Side-chain swaps in an antibody Fv against a Nostocales 29.5kD protein

The target was a 29.5kD protein from Nostocales, possibly one domain of it: MGDDPKTSAPSNIATNSTIFDTTQIAEARSFFQKRWQPPSGLTQTLEYSLTVDVDGSIARILPLNKPAREFIDNTGIPAIGKPFVSGNKSGQNIRIRVVFSPDGKVKTFSESE

The starting Fv, numbered sequentially along each chain, was: VH: EVQLVESGGGLVQPGGSLRLSCAASGFNFDPYLMSWVRQAPGKGLEWVSVIINKDRTNYADSVKGRFTISRHNSKNTLYLQMNSLRAEDTAVYYCARQLSPILVWGQGTTVTVSS VL: DIVMTQSPSFLSASVGDRVTITCRASQGVDGYDPAWYQQKPGKAPKLLIYAASILDSGVPSRFSGSGSGTEFTLTISSLQPEDFATYYCQQLQSNYRITFGQGTKLEIK

Predicted structure:
């Protein structure tokens, strides 16, 4: 990640980003929902920012809170460079916010760059 | 707890070779990027090399062609083969686990290149 | 590669002072890429802050990071005796290359 300066806060017009991101966001949620089993004793969410290359592979994994640093190996997040979601012909990397909950649910949504 | 222990440093003459090793423990070694960073006496930090997997590596221009980074995942070990050593390669060499952008560092091993 | 330039290179300060160290990138960078490290003599660097502003676990709250675009700062709000060290900013480049600023040595006045 390093082509355009962006913040984690939404700053763009959502219309095109929402339409564009829907497939990969849903694929990411399905990928993790099939794999996420909360470790015993987990009481907080695990939050990550993932950068996905145009070919659908993982480019960056950024833990956003302390439990995310501690429990990363329990999440099933693929290694850097490994396939993850469908490729994106638009030519731009995407950022996906992923939240793993102690109750077993996984949420995914778009992050603006 | 993450532990990285470097070894293989020492005194070597210019033109010589050394192989550094880094033994990793306390984490699943295979999925992480691994790097070498060096620090010459009294100088700042200089990135040397990164290995993503056995076929994906990158090097600083100052060492390209002379140094080779490799890893043996079943042994949890990172290596740096250093050939054609020069006086300016004298430094403490740190092994680092990379979860981009985060580095976790070993304690270093000292390489001295001197006649 | 994006060059990271730190200022000042050397800083003399007293316990209790507020100090600020600046790192300037040669072009705009992603706010998630910068990190700050502390290094004491004879020791390996220790991560303080990543993604410009996120404190690593166990780092005292007197440390903070901020910035965006081309300028990033590390601030120590009330300097303690154990904070006298050399500080480095880091930038993660594309293709997983790393560059460091030249360092800022913080000494006791």
């Amino acid at each position: 990640m390093g082509d355009d300066p962006k913040t984690s806060a939404p700053s763009n017009i959502a219309t095109n980003s929402t339409i564009f991101d829907t497939t990969q966001i849903a694929e990411a949620r399905s990928f993790f929902q099939k794999r996420w089993q909360p470790p015993s004793g987990l009481t907080q969410t695990l939050e990550y920012s993932l950068t996905v290359d145009v070919d659908g592979s993982i480019a960056r994994i950024l833990p956003l809170n302390k439990p995310a640093r501690e429990f990363i190996d329990n999440t099933g997040i693929p290694a850097i460079g490994k396939p993850f979601v469908s490729g994106n012909k638009s030519g731009q990397n995407i950022r996906i916010r992923v939240v793993f909950s102690p109750d077993g649910k996984v949420k995914t949504f778009s992050e603006s760059e | 707890e993450v532990q990285l222990v470097e070894s293989g440093g020492g005194l070597v003459q210019p033109g010589g070779s050394l192989r550094l090793s880094c033994a990793a423990s306390g984490f699943n070694f295979d999925p992480y990027l691994m790097s070498w960073v060096r620090q010459a006496p009294g100088k700042g930090l200089e990135w040397v090399s990164v290995i993503i997997n056995k076929d994906r590596t990158n090097y600083a221009d100052s060492v390209k062609g002379r140094f080779t980074i490799s890893r043996h995942n079943s042994k949890n070990t990172l290596y740096l083969q250093m050939n054609s050593l020069r006086a300016e390669d004298t430094a403490v060499y740190y092994c680092a686990r990379q979860l981009s952008p985060i580095l976790v560092w070993g304690q270093g091993t000292t390489v001295t290149v001197s006649s | 590669d994006i060059v990271m330039t730190q200022s000042p290179s050397f800083l003399s300060a007293s316990v209790g002072d507020r100090v600020t160290i600046t790192c300037r990138a040669s072009q705009g960078v992603d706010g998630y890429d910068p990190a700050w490290y502390q290094q004491k003599p004879g020791k390996a660097p220790k991560l303080l802050i990543y993604a410009a502003s996120i404190l690593d676990s166990g780092v005292p709250s007197r440390f903070s990071g901020s910035g965006s675009g081309t300028e990033f700062t590390l601030t120590i709000s009330s300097l303690q005796p154990e904070d006298f060290a050399t500080y480095y900013c880091q930038q993660l480049q594309s293709n997983y290359r790393i560059t460091f600023g030249q360092g800022t040595k913080l000494e006791i006045k």

All structures and binding effects here were computed, and only experiments could confirm them.

Variant heavy-chain P31L + K54E was predicted to enhance affinity. In CDR-H1, proline 31 had rested against target A79, and leucine reached target I72 as well, while heavy-chain N28 gained a backbone hydrogen bond to target D73. Position 54, in CDR-H2, made no lasting contact as either lysine or glutamate. Wider hydrophobic coverage was a plausible explanation, although the swaps were not separated. Both were carried forward in the current lead.

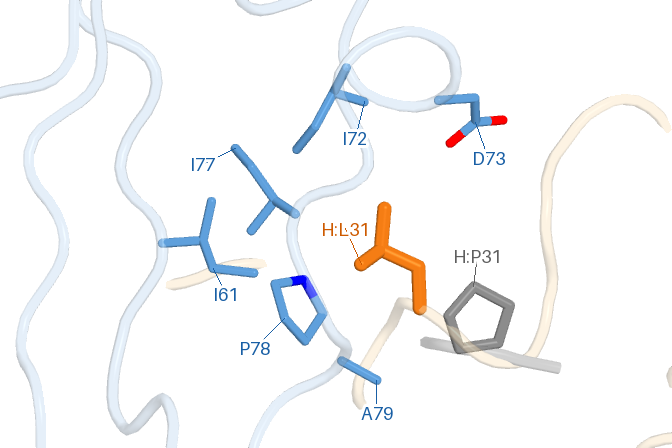
Heavy-chain P31L is shown with the old side chain in gray, the new one in orange, and target residues including I72, D73 and A79 in blue. In every panel, a dashed line is a polar contact in that particular model; the description keeps to bonds found in a majority of the models.

The heavy-chain L99N + light-chain Y50S variant looked like a far worse binder than the current lead in the predictions, which found no reliable pose for it. Leucine 99, in CDR-H3, had lain against target I61, P63 and I72. Tyrosine 50, a framework residue, had touched target L62 and R69 and hydrogen-bonded to the target's P63 backbone. Small polar replacements probably suited this largely nonpolar surface poorly.

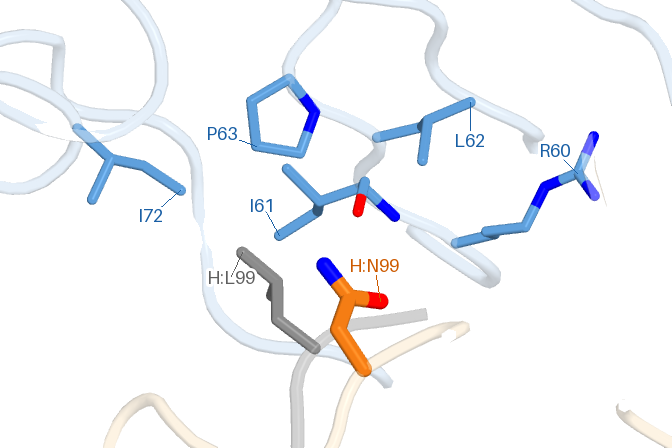
Heavy-chain L99N is shown with target I61, P63 and I72.

Predicted binding after heavy-chain N28I remained comparable. This CDR-H1 residue kept its hydrogen bond to target D73, made through its own backbone and so available to either side chain. Isoleucine added packing against that aspartate, and heavy-chain Y32 gained a hydrogen bond to it. The extra contacts brought no evident benefit, and the swap was not kept.

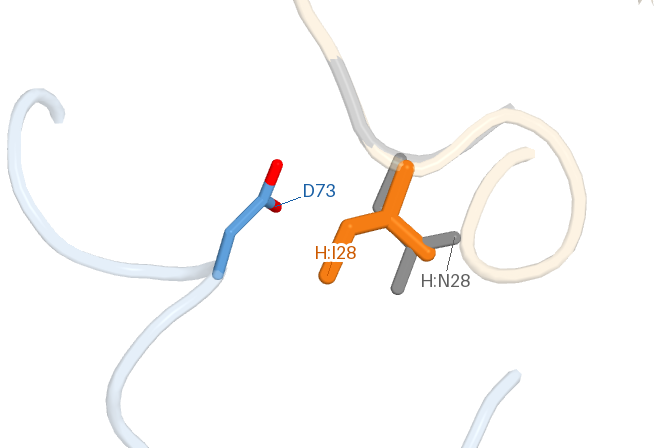
Heavy-chain N28I is shown beside target D73.

Once heavy-chain L99V + light-chain Y50Q was introduced, the modelled interaction weakened greatly, and the Fv could not be placed with confidence. Valine is hydrophobic but may have been too short to cover target I61, P63 and I72, while glutamine lacked the ring that had lain against target L62. Either loss, or both, could have been responsible.

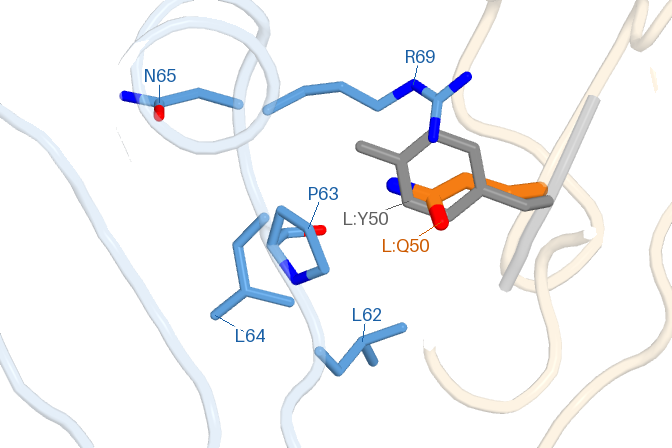
Light-chain Y50Q is shown with target L62, P63 and R69.

Variant light-chain D30S was predicted to preserve affinity. The CDR-L1 aspartate had formed salt bridges with target R60 and R95, whereas serine made only a hydrogen bond to R60. Light-chain Y32 traded hydrogen bonding with target E111 for target S49, and some packing on target L62 and L64 disappeared. The salt bridges seemed dispensable, perhaps because pairing charges barely repays the cost of removing their water. The current lead kept its aspartate.

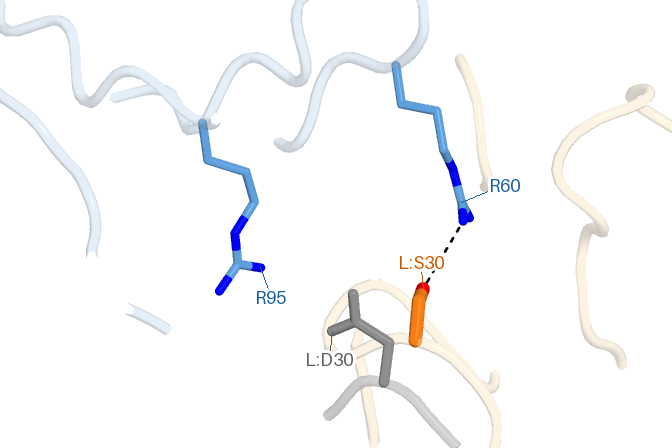
Light-chain D30S is shown with target R60 and R95.

The heavy-chain L33P variant was modelled as a worse binder than the current lead. Proline still touched target I80, as the CDR-H1 leucine had, but heavy-chain L31 lost target I72 and heavy-chain S100 lost its hydrogen bond to the target's I61 backbone. Because proline restricts the backbone and removes an amide hydrogen, it may have displaced its neighbours.

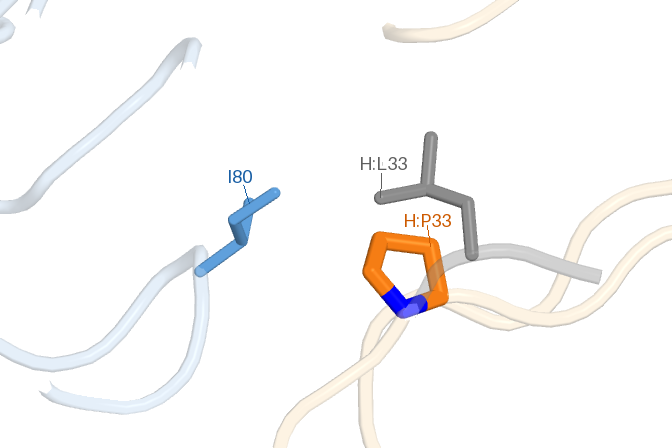
Heavy-chain L33P is shown beside target I80.

Computed binding after heavy-chain L31S + L33N deteriorated sharply. The two leucines had covered target I72, A79 and I80, but serine only grazed A79 and asparagine hardly reached I80. Other contacts went too, including the salt bridge from light-chain D30 to target R60. This suggested that CDR-H1 needed nonpolar bulk, without showing how much each position contributed.

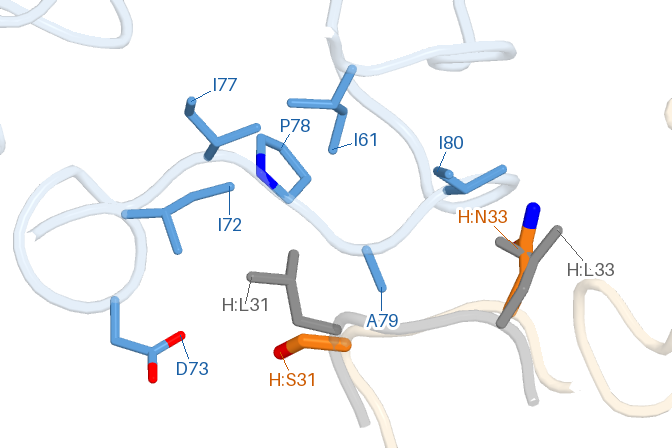
Heavy-chain L31S + L33N is shown with target I72, A79 and I80.

Once heavy-chain D30R + R56H was introduced, the predicted interaction weakened. Position 30, in CDR-H1, merely brushed target A79 before and after, and position 56, in CDR-H2, lost a marginal contact with target G81. These small changes did not explain the result.

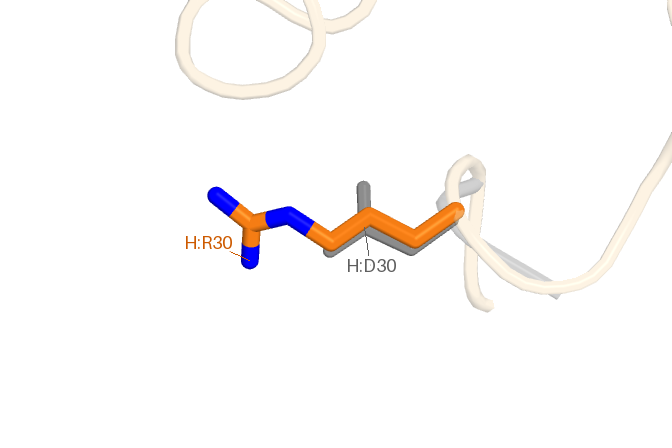
Heavy-chain D30R is shown with no target residue near enough to draw.

Variant heavy-chain L33A was predicted to lower affinity greatly. Alanine lost the leucine's hold on target I80, and a new backbone hydrogen bond between heavy-chain L31 and that residue did not compensate. As a single swap, this pointed directly to position 33, which apparently needed enough length to meet the isoleucine.

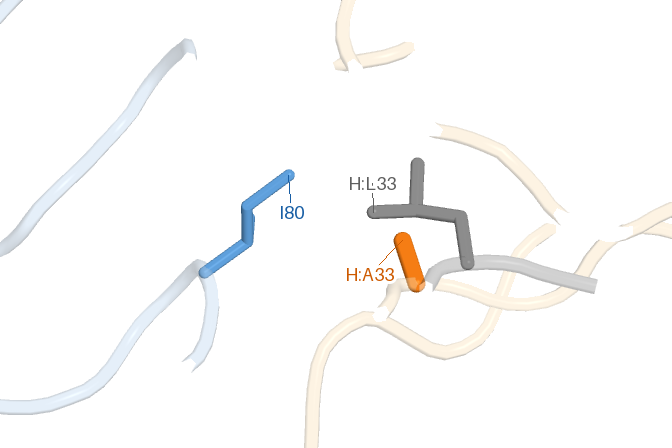
Heavy-chain L33A is shown with target I80.

The heavy-chain L31W variant looked like a better binder than the current lead in the predictions. Where leucine had touched target I72 and A79, tryptophan also covered I61, I77 and P78 and hydrogen-bonded to the I77 backbone. An indole offers a broad nonpolar face and an NH donor, which probably suited a hydrophobic patch with an available carbonyl. The bond from heavy-chain N28 to target D73 was lost, but this variant became the current lead.

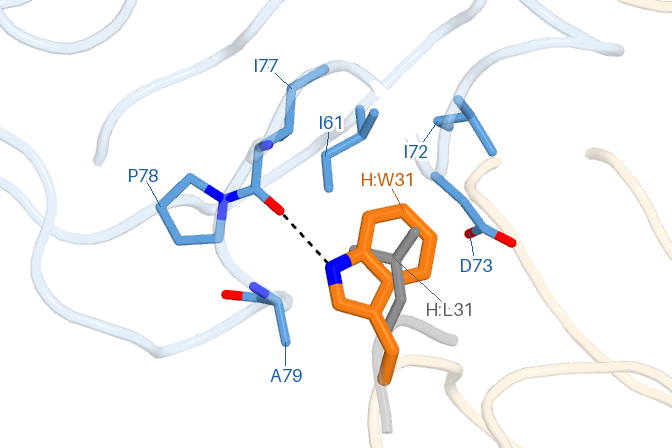
Heavy-chain L31W is shown with target I61, I72, I77, P78 and A79.

Modelled binding after heavy-chain Y32T + light-chain S57G deteriorated severely. The CDR-H1 tyrosine had only skimmed target I72, and the CDR-L2 serine target K66, and neither replacement held a contact. More tellingly, heavy-chain L99 came away from target I61 and P63, even as heavy-chain R97 gained a salt bridge to target D73. One or both original residues may have helped position the central contacts.

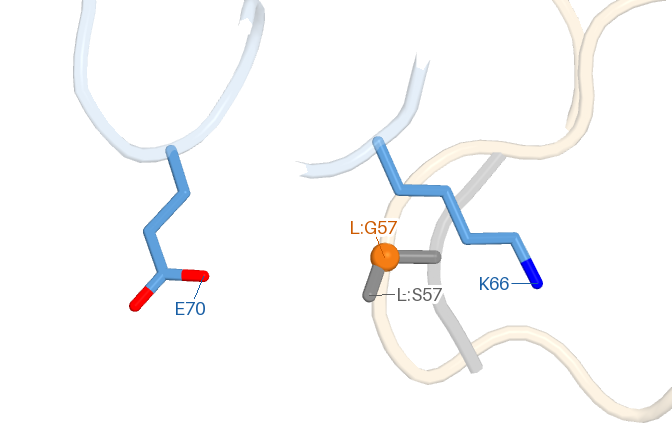
Light-chain S57G is shown with target K66 and E70.

Once heavy-chain P101L was introduced, the predicted binding strength stayed about the same. The CDR-H3 proline had leaned on target L62, while leucine found no stable partner. Light-chain A51 also lost target L62, and heavy-chain S100 lost its bond to the target's I61 backbone. The contacts did not reveal why this was tolerated, and the swap was not adopted.

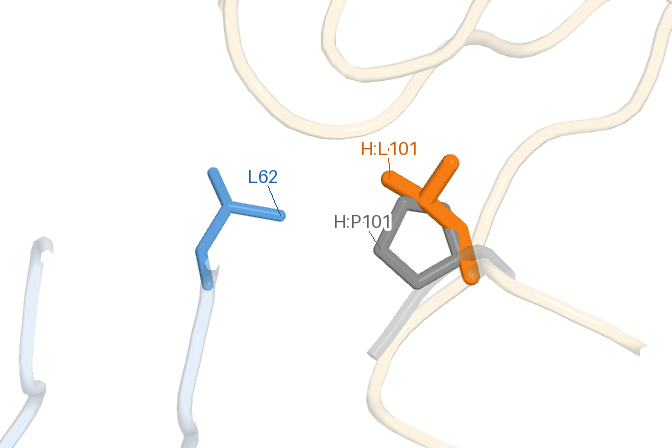
Heavy-chain P101L is shown with target L62.

Variant heavy-chain L99W + light-chain Y96F was computed to have much lower affinity and gave no dependable pose. Tryptophan may have been too large for the leucine's place against target I61 and P63. In CDR-L3, phenylalanine lacked the hydroxyl with which tyrosine could bond to the target's A59 backbone. The two effects could not be separated.

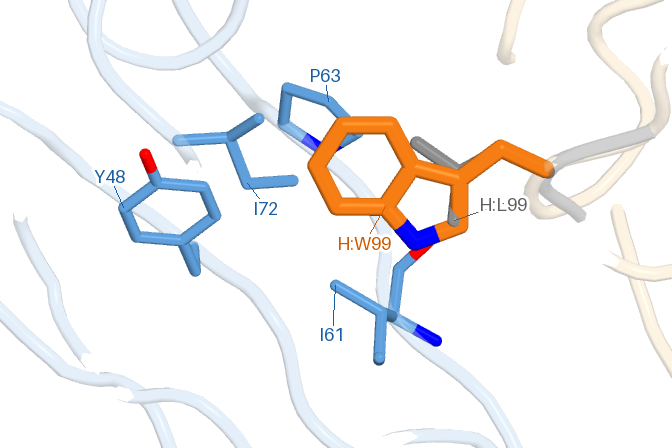
Heavy-chain L99W is shown with target Y48, I61, P63 and I72.

The heavy-chain L33Y variant was predicted to be a far worse binder than the current lead. Contact between position 33 and target I80 vanished, and the Fv took a different pose, perhaps because the ring did not fit. Alongside alanine and proline, this suggested that the site was selective for leucine's size and shape.

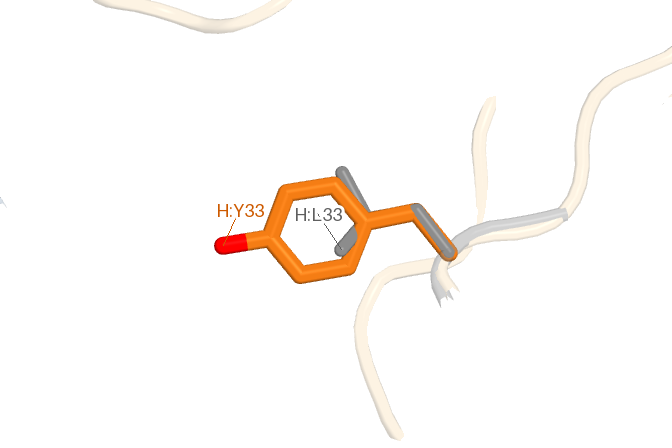
Heavy-chain L33Y is shown with no target residue near enough to draw.

Predicted binding after heavy-chain W31L + light-chain Y32N deteriorated. Leucine retained only target I72 from the tryptophan's patch. The CDR-L1 tyrosine had spread across target S49, R60, L62, L64, R95 and E111, with hydrogen bonds to target R97 and E111, whereas asparagine touched only L62. Undoing the earlier tryptophan gain probably contributed, so the tyrosine's own share remained uncertain.

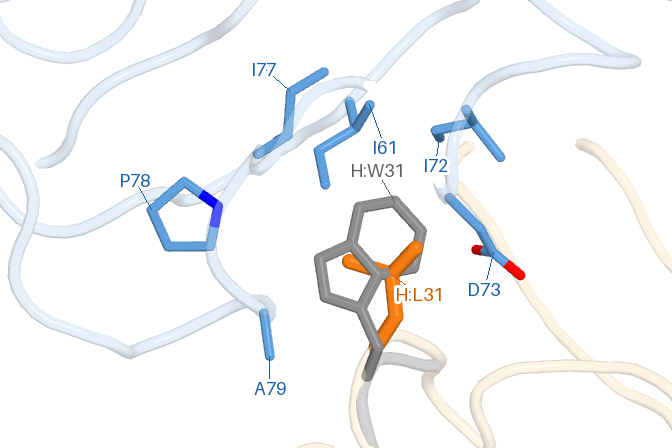
Heavy-chain W31L is shown with target I61, I72, I77, P78 and A79.

Once heavy-chain L99Q was introduced, the computed interaction weakened. Glutamine hydrogen-bonded to the target's I61 backbone but gave up the leucine's packing against target I61 and P63. This was the only swap to isolate position 99, and it suggested that a polar bond was a poor substitute for hydrophobic contact there.

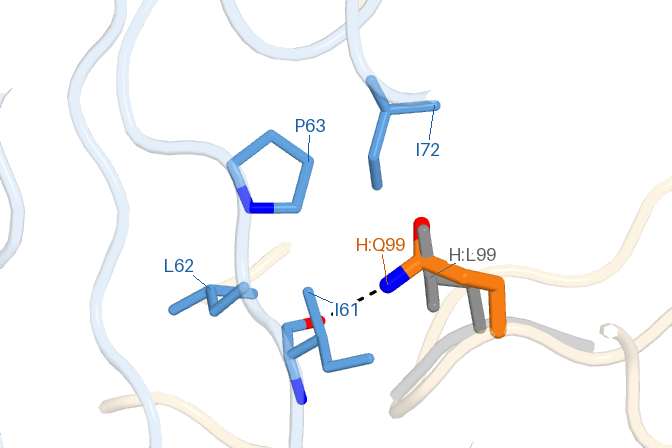
Heavy-chain L99Q is shown with target I61, L62, P63 and I72.

Variant heavy-chain L99W + light-chain I54F was predicted to lose much of its affinity, with no trustworthy pose. Leucine 99 had fitted against target I61 and P63, and isoleucine 54, in CDR-L2, against target L64. Aromatic rings may have crowded either site. Both variants carrying heavy-chain W99 fared badly, which cast suspicion on it, though it was never tested alone.

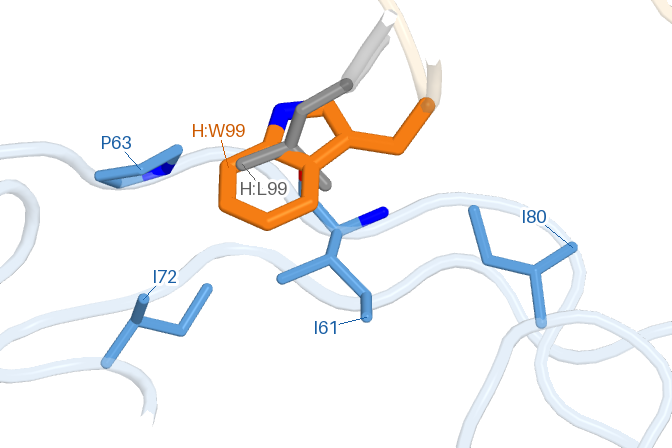
Heavy-chain L99W is shown with target I61, P63, I72 and I80.

The heavy-chain Y32N + light-chain Y96F variant looked like a much worse binder than the current lead when modelled. Phenylalanine lay against target A59 and I80 but lost the hydrogen bond to the A59 backbone. Asparagine glanced off target A79 instead of I72, and neighbouring heavy-chain W31 lost target I61, I72 and its bond to I77. Heavy-chain Y32 may have braced nearby residues, but neither tyrosine was ever swapped by itself.

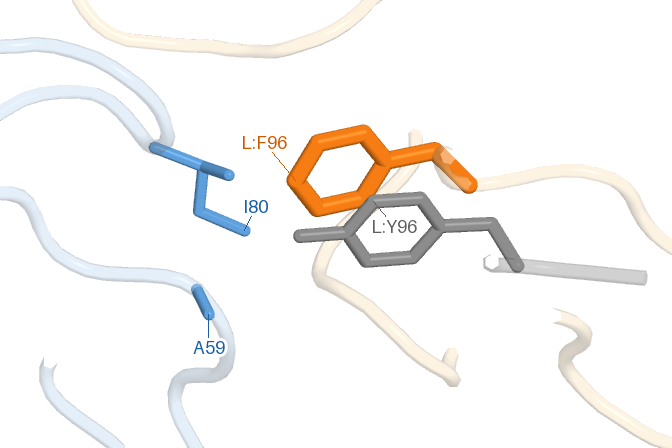
Light-chain Y96F is shown with target A59 and I80.

The best design overall was the heavy-chain L31W variant, which differed from the start by heavy-chain P31W + K54E. It had a confidently modelled interface and was predicted to bind far better than the starting Fv. Its sequence was: VH: EVQLVESGGGLVQPGGSLRLSCAASGFNFDWYLMSWVRQAPGKGLEWVSVIINEDRTNYADSVKGRFTISRHNSKNTLYLQMNSLRAEDTAVYYCARQLSPILVWGQGTTVTVSS VL: DIVMTQSPSFLSASVGDRVTITCRASQGVDGYDPAWYQQKPGKAPKLLIYAASILDSGVPSRFSGSGSGTEFTLTISSLQPEDFATYYCQQLQSNYRITFGQGTKLEIK

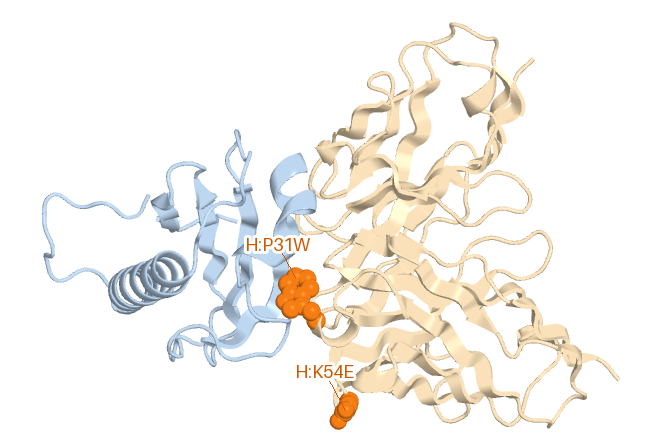
The whole final complex is shown with the target in pale blue, the binder in pale orange, and the side chains that differ from the start as orange spheres.

The predictions favored well-fitted hydrophobic side chains over the target's I61 to P63 strand, I72, and the I77 to I80 loop. Heavy-chain position 31 did best with tryptophan, which combined broad packing with a hydrogen bond to the target backbone. Heavy-chain positions 33 and 99 did best with leucine, facing target I80 and target I61 and P63 respectively. The predictions also favored keeping light-chain Y32, Y50 and Y96 and heavy-chain Y32, although that evidence came only from paired swaps.

Heavy-chain positions 28 and 101 and light-chain position 30 each tolerated the one swap tried, and heavy-chain E54 had no demonstrated role. The changes to avoid, by these predictions, were shrinking the two key leucines, replacing them with aromatic rings, putting proline at heavy-chain position 33, and trading central nonpolar packing for polar contacts.